# A nanobody on a DUF4248 domain, replacement by replacement

The target is a DUF4248 domain-containing protein from Aquimarina.

Target sequence: MSGTIGKTNKRYKAVSKTVLHQAYQCSPYTFRQWIKKINRKLGSYSGGLYTPKQVKIIIDHLGEPPLLEDVIYQSKY

Starting nanobody, numbered straight along the chain: QVQLQESGGGLVQAGGSLRLSCAASGSITSIHIVGWYRQAPGKQREFVAISRDDTSDYAGSVKGRFTISRDNAKNTVYLQMNSLEPEDTAVYYCNVNTRSGSYWGQGTQVTVSA

The two are predicted to dock like this:
């Protein structure tokens, strides 16, 4: 099995738009502009959360947010 | 792996201007998110400015006074700081975010005297 030494495996959380744009340290308006080109790929925003799949699509497009720990499950031990 | 080195900090009087530079060891492209953060003594690191492509966003306390920019040909990120105030005194950190990770510089000290 091949993996990155010294790095936790990343499992994305379901997070609100607010949590996500705060992880990117930008306003809701700026965030909307950054994801505009992938809106079709994202589909609908329902239940007040992006799903883990939608979060991954955003990160694949934008890169990792500065506050990545706010959008991933981390090993507690 | 991207290594970042900030420069351009120093001592400046209130009302003055300063331009910070952040040189990256690897290529910076328009799709990379670049940012500036600062940390004053005894405080948590706080957001200053962030930019991707042709958009940018700023902390409210610096909006209108600070401008983030980049020169991708030089792999360099800039922070133009105008109308400096004593509360802008801090160590300023450059940040670059890619699909492979988030990278930070070691910081440059900015001191604004009254």

No binding was measured: the structures and the effects described here all come from a structure prediction model.

## 1. Positions 100 and 102

What happens when phenylalanine in place of Ser100 and arginine in place of Ser102 enter the binder's CDR3 loop together? The pair scores far above the starting design in silico and becomes the reference. Both serines make only slight contact with the target. Arg102 now lies against target Glu64, Pro66 and Leu68, forms salt bridges with Glu64 and Glu69, and its side chain hydrogen-bonds to the backbone of Pro66. Phe100 merely grazes Glu64. The contacts point to Arg102, probably through its positive charge beside two acids, but this round does not separate the two replacements.

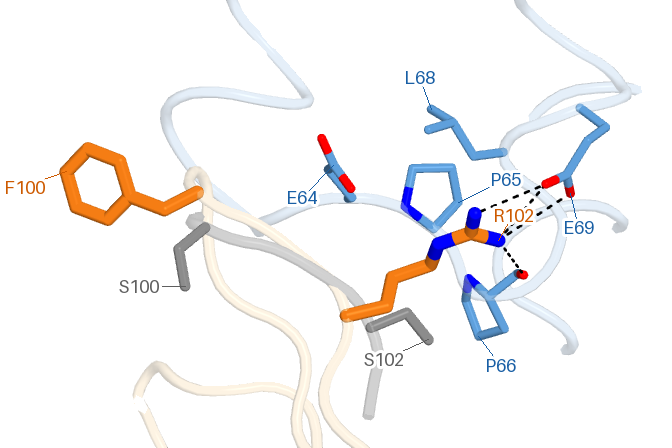
Arginine in place of Ser102 and phenylalanine in place of Ser100, with the old side chains gray, the new ones orange and target residues including Glu64, Pro66 and Glu69 blue. Throughout, dashed lines are the polar contacts of just the one model drawn; the text follows the consensus of the predictions, so the two can differ.

## 2. Position 102, charge retained

If a positive charge is what matters in CDR3, does lysine in place of Arg102 do as well? It is predicted to bind far worse, so the reference stays. Lys102 keeps the hydrogen bond to the backbone of target Pro66 and still rests on that proline, but both salt bridges disappear, along with the contacts to Glu64 and Leu68. Charge alone seems not to be enough; arginine's broader charged group is likely better at engaging several partners at once.

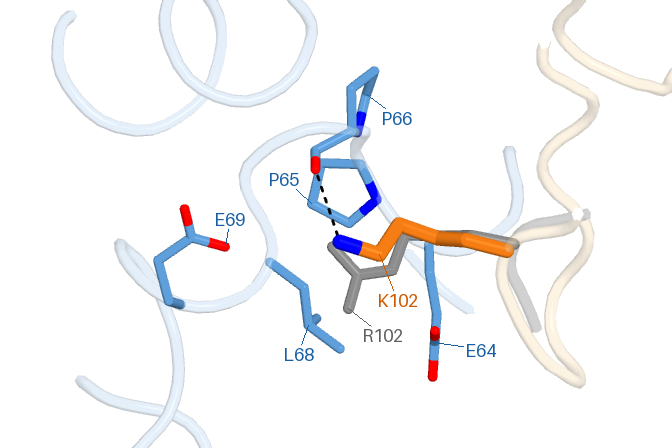
Lysine in place of Arg102, near target residues Glu64, Pro66, Leu68 and Glu69.

## 3. Position 102, an aromatic ring

Could a large ring serve where the charge was, with tryptophan in place of Arg102? This is a far poorer predicted binder, and it is not carried forward. Trp102 touches target Leu68 and hydrogen-bonds to the backbone of Pro65, while the salt bridges to Glu64 and Glu69 and the contacts with Pro66 are gone. A neutral side chain cannot pair with the two acids, which probably explains much of the loss.

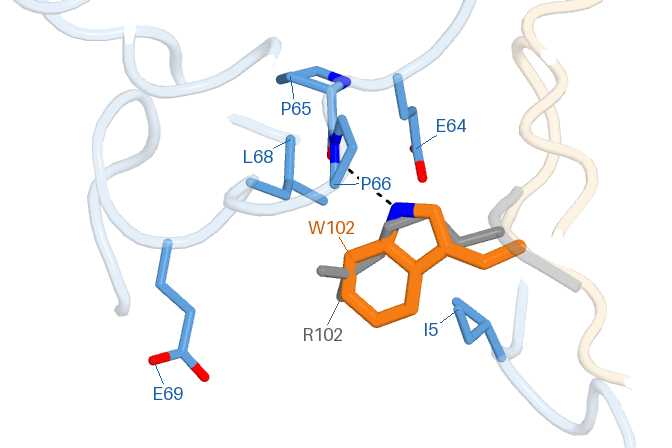
Tryptophan in place of Arg102, near target residues Glu64, Pro65, Leu68 and Glu69.

## 4. Position 50, more bulk

Turning to CDR2, is there room for tyrosine in place of Ile50? The replacement is predicted to be strongly deleterious, and the reference is unchanged. Ile50 sits against target Trp34 and Pro66. With Tyr50, the model no longer settles on a trustworthy placement of the binder, so there are no new contacts to interpret. Tyrosine is larger and carries a polar hydroxyl, so a poor fit in this spot is a reasonable guess, though only a guess.

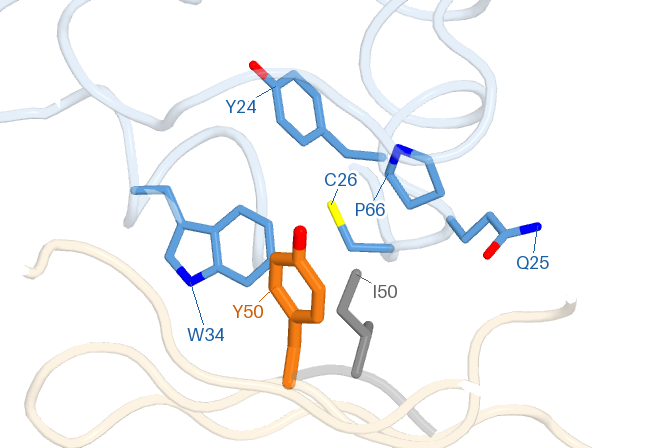
Tyrosine in place of Ile50, near target residues Tyr24, Gln25, Trp34 and Pro66.

## 5. Positions 55, 57 and 102

How does the design respond to serine in place of Thr55, isoleucine in place of Asp57 and lysine in place of Arg102, all at once? It underperforms the reference by a wide margin in silico, and none of the three is kept. In the reference, CDR2 residue Asp57 hydrogen-bonds to target Ser27 and Thr30, and Thr55 leans on Thr30. The triple variant yields no reliable pose. Isoleucine's side chain cannot form Asp57's hydrogen bonds, which may contribute, but lysine at 102 is already predicted to be costly by itself, so the blame cannot be divided.

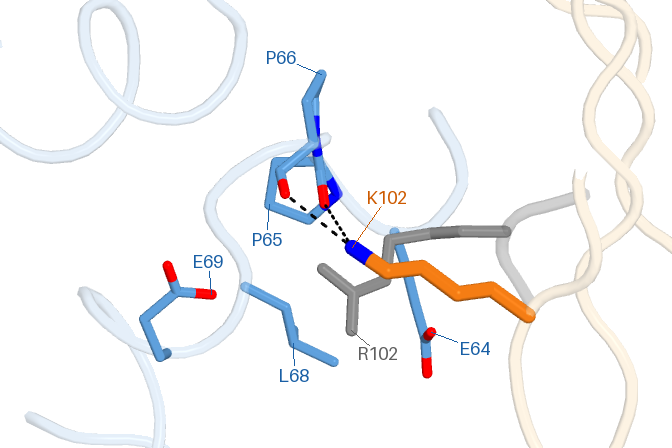
Lysine in place of Arg102, near target residues Glu64, Pro66, Leu68 and Glu69.

## 6. Position 102, a smaller ring

Does histidine in place of Arg102 offer a workable compromise between ring and charge? It scores far below the reference, which stands. His102 keeps one hydrogen bond to target Glu64 but loses both salt bridges, the bond to the backbone of Pro66 and the packing around it. Elsewhere in the binder, Ile50 loses touch with Pro66. Histidine is smaller than arginine and mostly uncharged at neutral pH, so it is likely a weak substitute here.

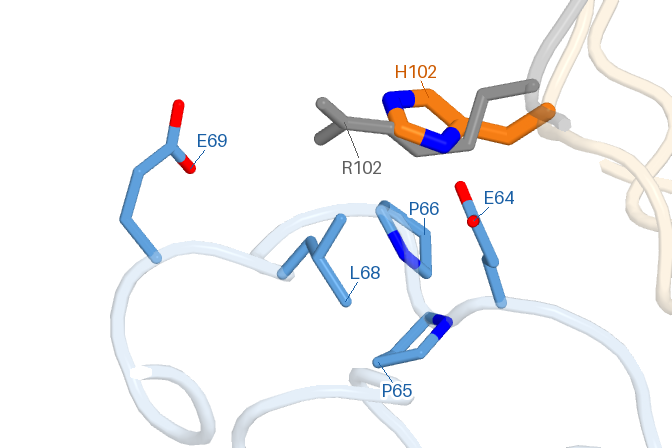
Histidine in place of Arg102, near target residues Glu64, Pro66, Leu68 and Glu69.

## 7. Position 52

What does tryptophan in place of Arg52, in CDR2, do to the design? It is predicted to bind better, a plain gain, and becomes the new reference. Arg52 already lies against target Trp34 and Leu62; Trp52 keeps both and adds His61. Arg102 gives up its salt bridge with Glu64 but holds the one with Glu69. A broad aromatic surface probably suits this largely nonpolar, ring-rich patch better than a charged chain does.

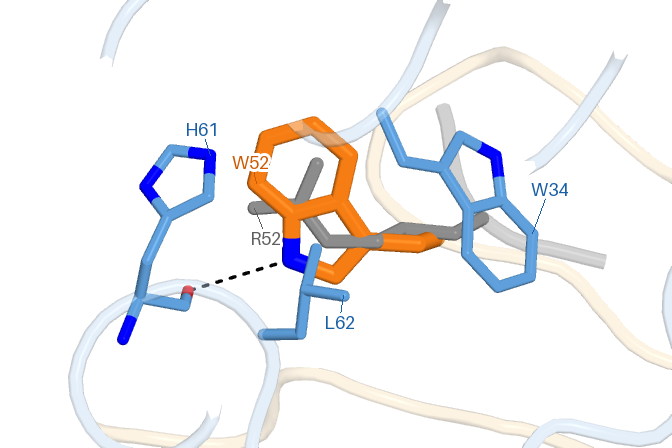
Tryptophan in place of Arg52, near target residues Trp34, His61 and Leu62.

## 8. Positions 33 and 50

Can two buried-type side chains be trimmed together, with valine in place of Ile33 in CDR1 and threonine in place of Ile50 in CDR2? The pair is predicted to be neutral, about level with the reference, and is not carried forward. Val33 keeps its contacts with target Tyr24 and Trp34 and gains Leu62, including a backbone-to-backbone hydrogen bond. Thr50 still meets Trp34 but loses Pro66. Gains and losses may roughly cancel, though the effect of each replacement alone remains unknown.

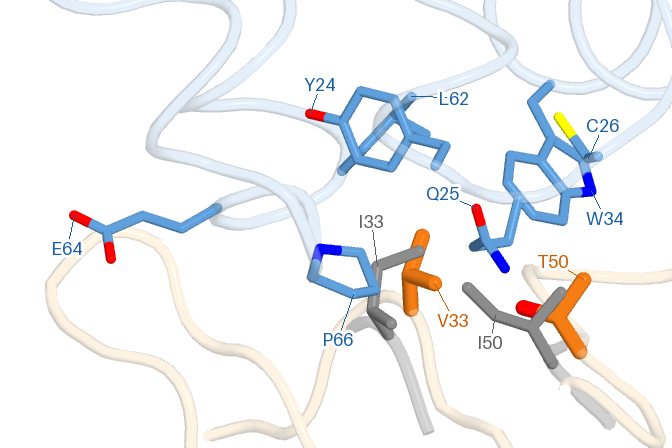
Valine in place of Ile33 and threonine in place of Ile50, near target residues Tyr24, Trp34, Leu62 and Pro66.

## 9. Position 100

Phe100 has few contacts of its own, so is proline in its place harmless? Far from it: the variant is a much poorer predicted binder, and Phe100 stays. The side chain itself has little to lose, since Phe100 only skims target Lys10 and Glu64, and Pro100 still skims Lys10. The notable loss is next door, where Thr98 no longer shares a backbone-to-backbone hydrogen bond with Glu64. Proline restricts the backbone, which may disturb the loop.

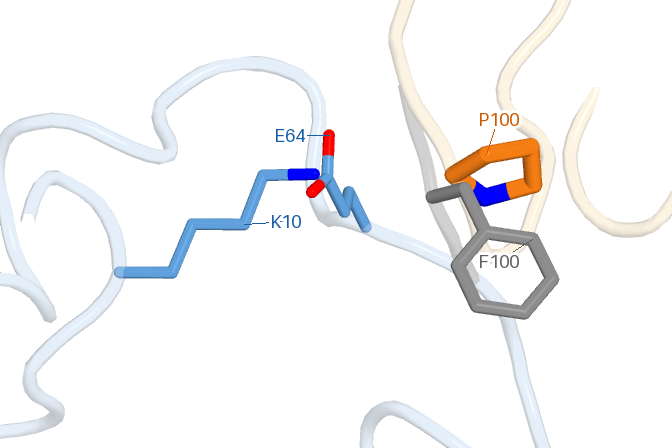
Proline in place of Phe100, near target residues Lys10 and Glu64.

## 10. Positions 51 and 102

What if glutamate in place of Ser51 is joined by isoleucine in place of Arg102? Together they score far below the reference, and neither is adopted. Position 51, in CDR2, makes the same faint contact with target Trp34 either way. Ile102 rests on Glu64 and Pro66 but loses the salt bridge with Glu69, the hydrogen bond to the backbone of Pro66 and the contact with Leu68. An uncharged, nonpolar chain cannot replace those polar links, a likely factor, although glutamate's share is not isolated.

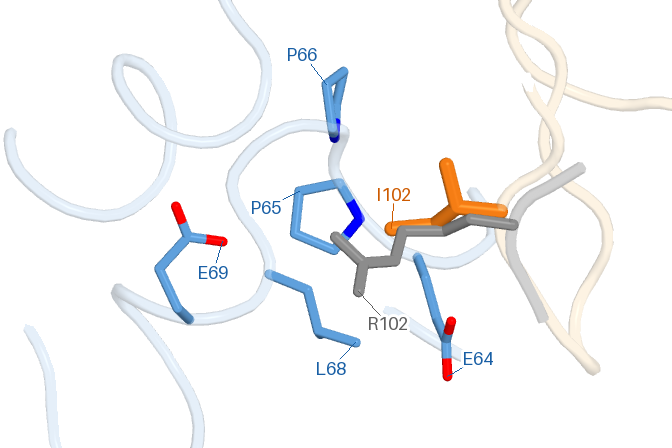
Isoleucine in place of Arg102, near target residues Glu64, Pro66, Leu68 and Glu69.

## 11. Positions 32, 55 and 101

How do three replacements in three loops fare: glutamine in place of His32, isoleucine in place of Thr55 and serine in place of Gly101? The trio outperforms the reference in silico, a plain improvement, and all three are carried forward. Gln32's side chain hydrogen-bonds to the backbone of target Asp60 and His61 while keeping contact with Leu62 and Gly63. Ile55 still covers Trp34, and its backbone now hydrogen-bonds to that residue; Ser101's backbone does the same with Glu64. The added hydrogen bonds plausibly help, but nothing here shows which replacement matters most.

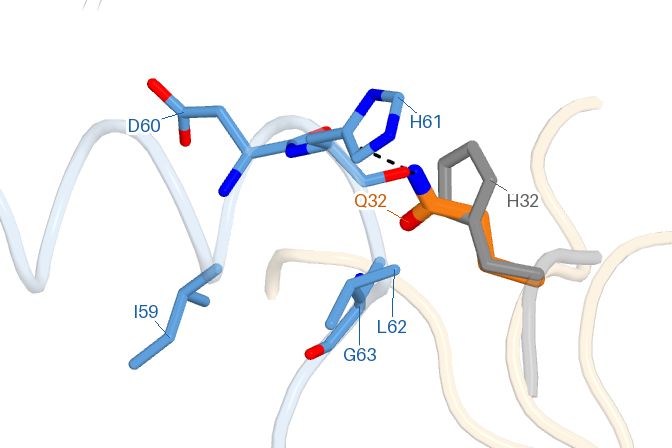
Glutamine in place of His32, near target residues Asp60, His61, Leu62 and Gly63.

## 12. Positions 50 and 101

Does the new reference tolerate alanine in place of Ile50 together with arginine in place of Ser101? The combination is predicted to bind far worse, and the reference holds. Ala50 touches target Trp34 but no longer reaches Pro66. Arg101 loses the backbone hydrogen bond to Glu64 and barely meets that residue, despite its opposite charge. Alanine's small size probably leaves less nonpolar contact, but the two replacements cannot be judged separately.

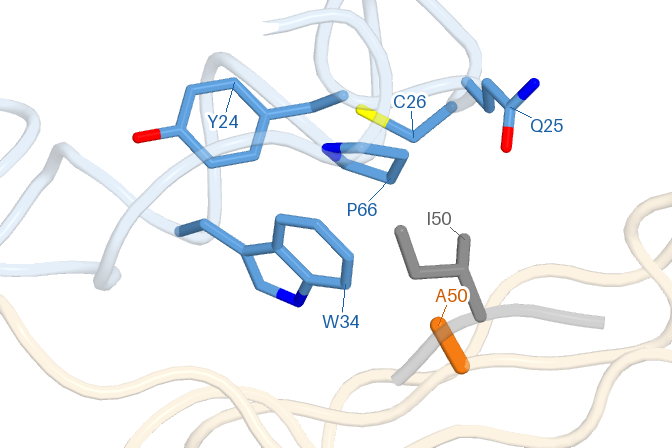
Alanine in place of Ile50, near target residues Tyr24, Gln25, Trp34 and Pro66.

## 13. Positions 52 and 55

Can flexible bulk and a ring trade places in CDR2, with methionine in place of Trp52 and phenylalanine in place of Ile55? This pair is a far poorer predicted binder and is dropped. Met52 still meets target Trp34 and Leu62, but loses His61, both the packing and the side-chain hydrogen bond to its backbone. Phe55 shifts from Trp34 to Tyr29 and Gln33. Less aromatic surface at 52 may hurt, but this round alone cannot separate the two.

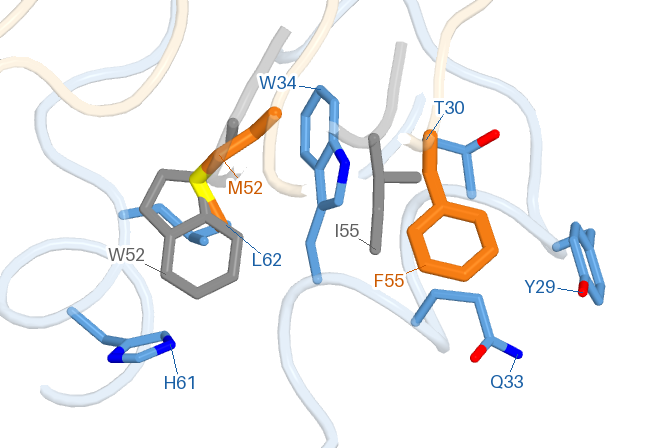
Methionine in place of Trp52 and phenylalanine in place of Ile55, near target residues Tyr29, Gln33, Trp34 and His61.

## 14. Positions 52 and 100

What about aspartate in place of Trp52, paired with tryptophan in place of Phe100? It underperforms the reference heavily in silico, so both original residues remain. Asp52 hydrogen-bonds to target Trp34 and touches it, but loses His61 and Leu62. Trp100 keeps the backbone hydrogen bond to Lys10 that Phe100 makes. A small, charged side chain likely suits the nonpolar patch poorly, though the part played by Trp100 is untested.

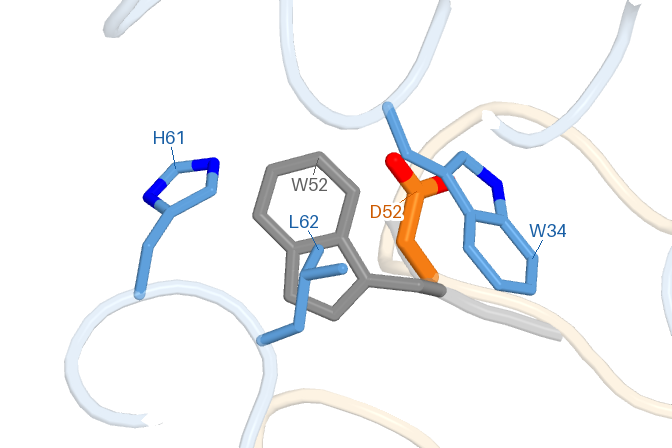
Aspartate in place of Trp52, near target residues Trp34, His61 and Leu62.

## 15. Position 52 alone

With Ile55 left in place, is methionine in place of Trp52 acceptable? No: by itself it is predicted to be strongly deleterious, and Trp52 is retained. The contacts with target Trp34 and Leu62 survive, as does the backbone hydrogen bond to Trp34, while the packing on His61 and the hydrogen bond to its backbone vanish. Methionine is nonpolar but has no ring, which suggests that greasiness alone does not satisfy this position.

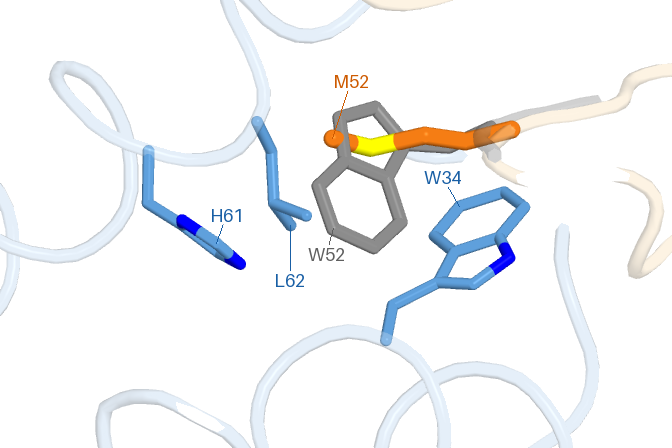
Methionine in place of Trp52, near target residues Trp34, His61 and Leu62.

## 16. Position 50, the same size

Leucine has the same atoms as isoleucine, branched differently, so does leucine in place of Ile50 pass unnoticed? It scores far below the reference, which again stands. Leu50 keeps target Trp34 and picks up Gln25, but loses Pro66. Around it, Ile33 loses its backbone hydrogen bond with Leu62, and Arg102 its contact with Leu68. Size and polarity are matched, so side-chain shape is the likeliest difference.

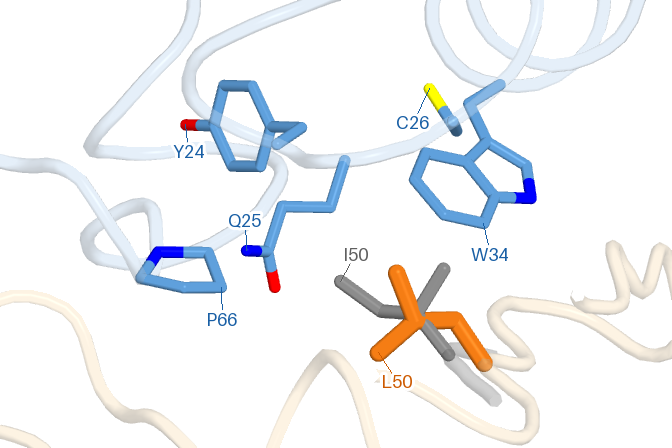
Leucine in place of Ile50, near target residues Gln25, Trp34 and Pro66.

## What this target wants from a binder

The best design overall is the one set in round 11, carrying Gln32, Trp52, Ile55, Phe100, Ser101 and Arg102; it is predicted to bind far better than the start.

Final sequence: QVQLQESGGGLVQAGGSLRLSCAASGSITSIQIVGWYRQAPGKQREFVAISWDDISDYAGSVKGRFTISRDNAKNTVYLQMNSLEPEDTAVYYCNVNTRFSRYWGQGTQVTVSA

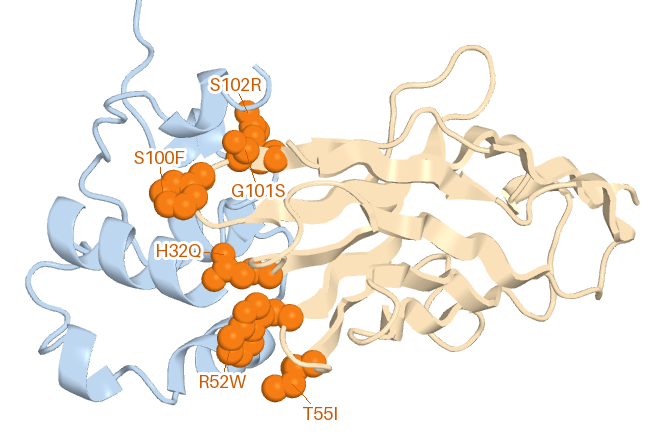
The whole final complex, with the target pale blue, the binder pale orange and the side chains that differ from the start shown as orange spheres.

The predictions favor arginine at binder position 102, facing target Glu64, Pro66, Leu68 and Glu69. Lysine, tryptophan and histidine each cost a great deal there on their own, so neither charge nor bulk alone is a safe substitute.

Position 52 favors a broad aromatic side chain over target Trp34, His61 and Leu62. Tryptophan improves on arginine, and methionine alone falls far behind; aspartate also does badly, though only tested with a second change.

Position 50 favors isoleucine against Trp34 and Pro66. Tyrosine and leucine are each predicted to be costly, and alanine fares poorly in company. Threonine is level when paired with Val33, so the preference may depend on its neighbors.

Other lessons are softer. Proline is best avoided at position 100. Gln32, Ile55 and Ser101 help as a group, with no individual credit established. Asp57 makes several hydrogen bonds to Ser27 and Thr30 and seems worth keeping, but its replacement was only tried alongside others.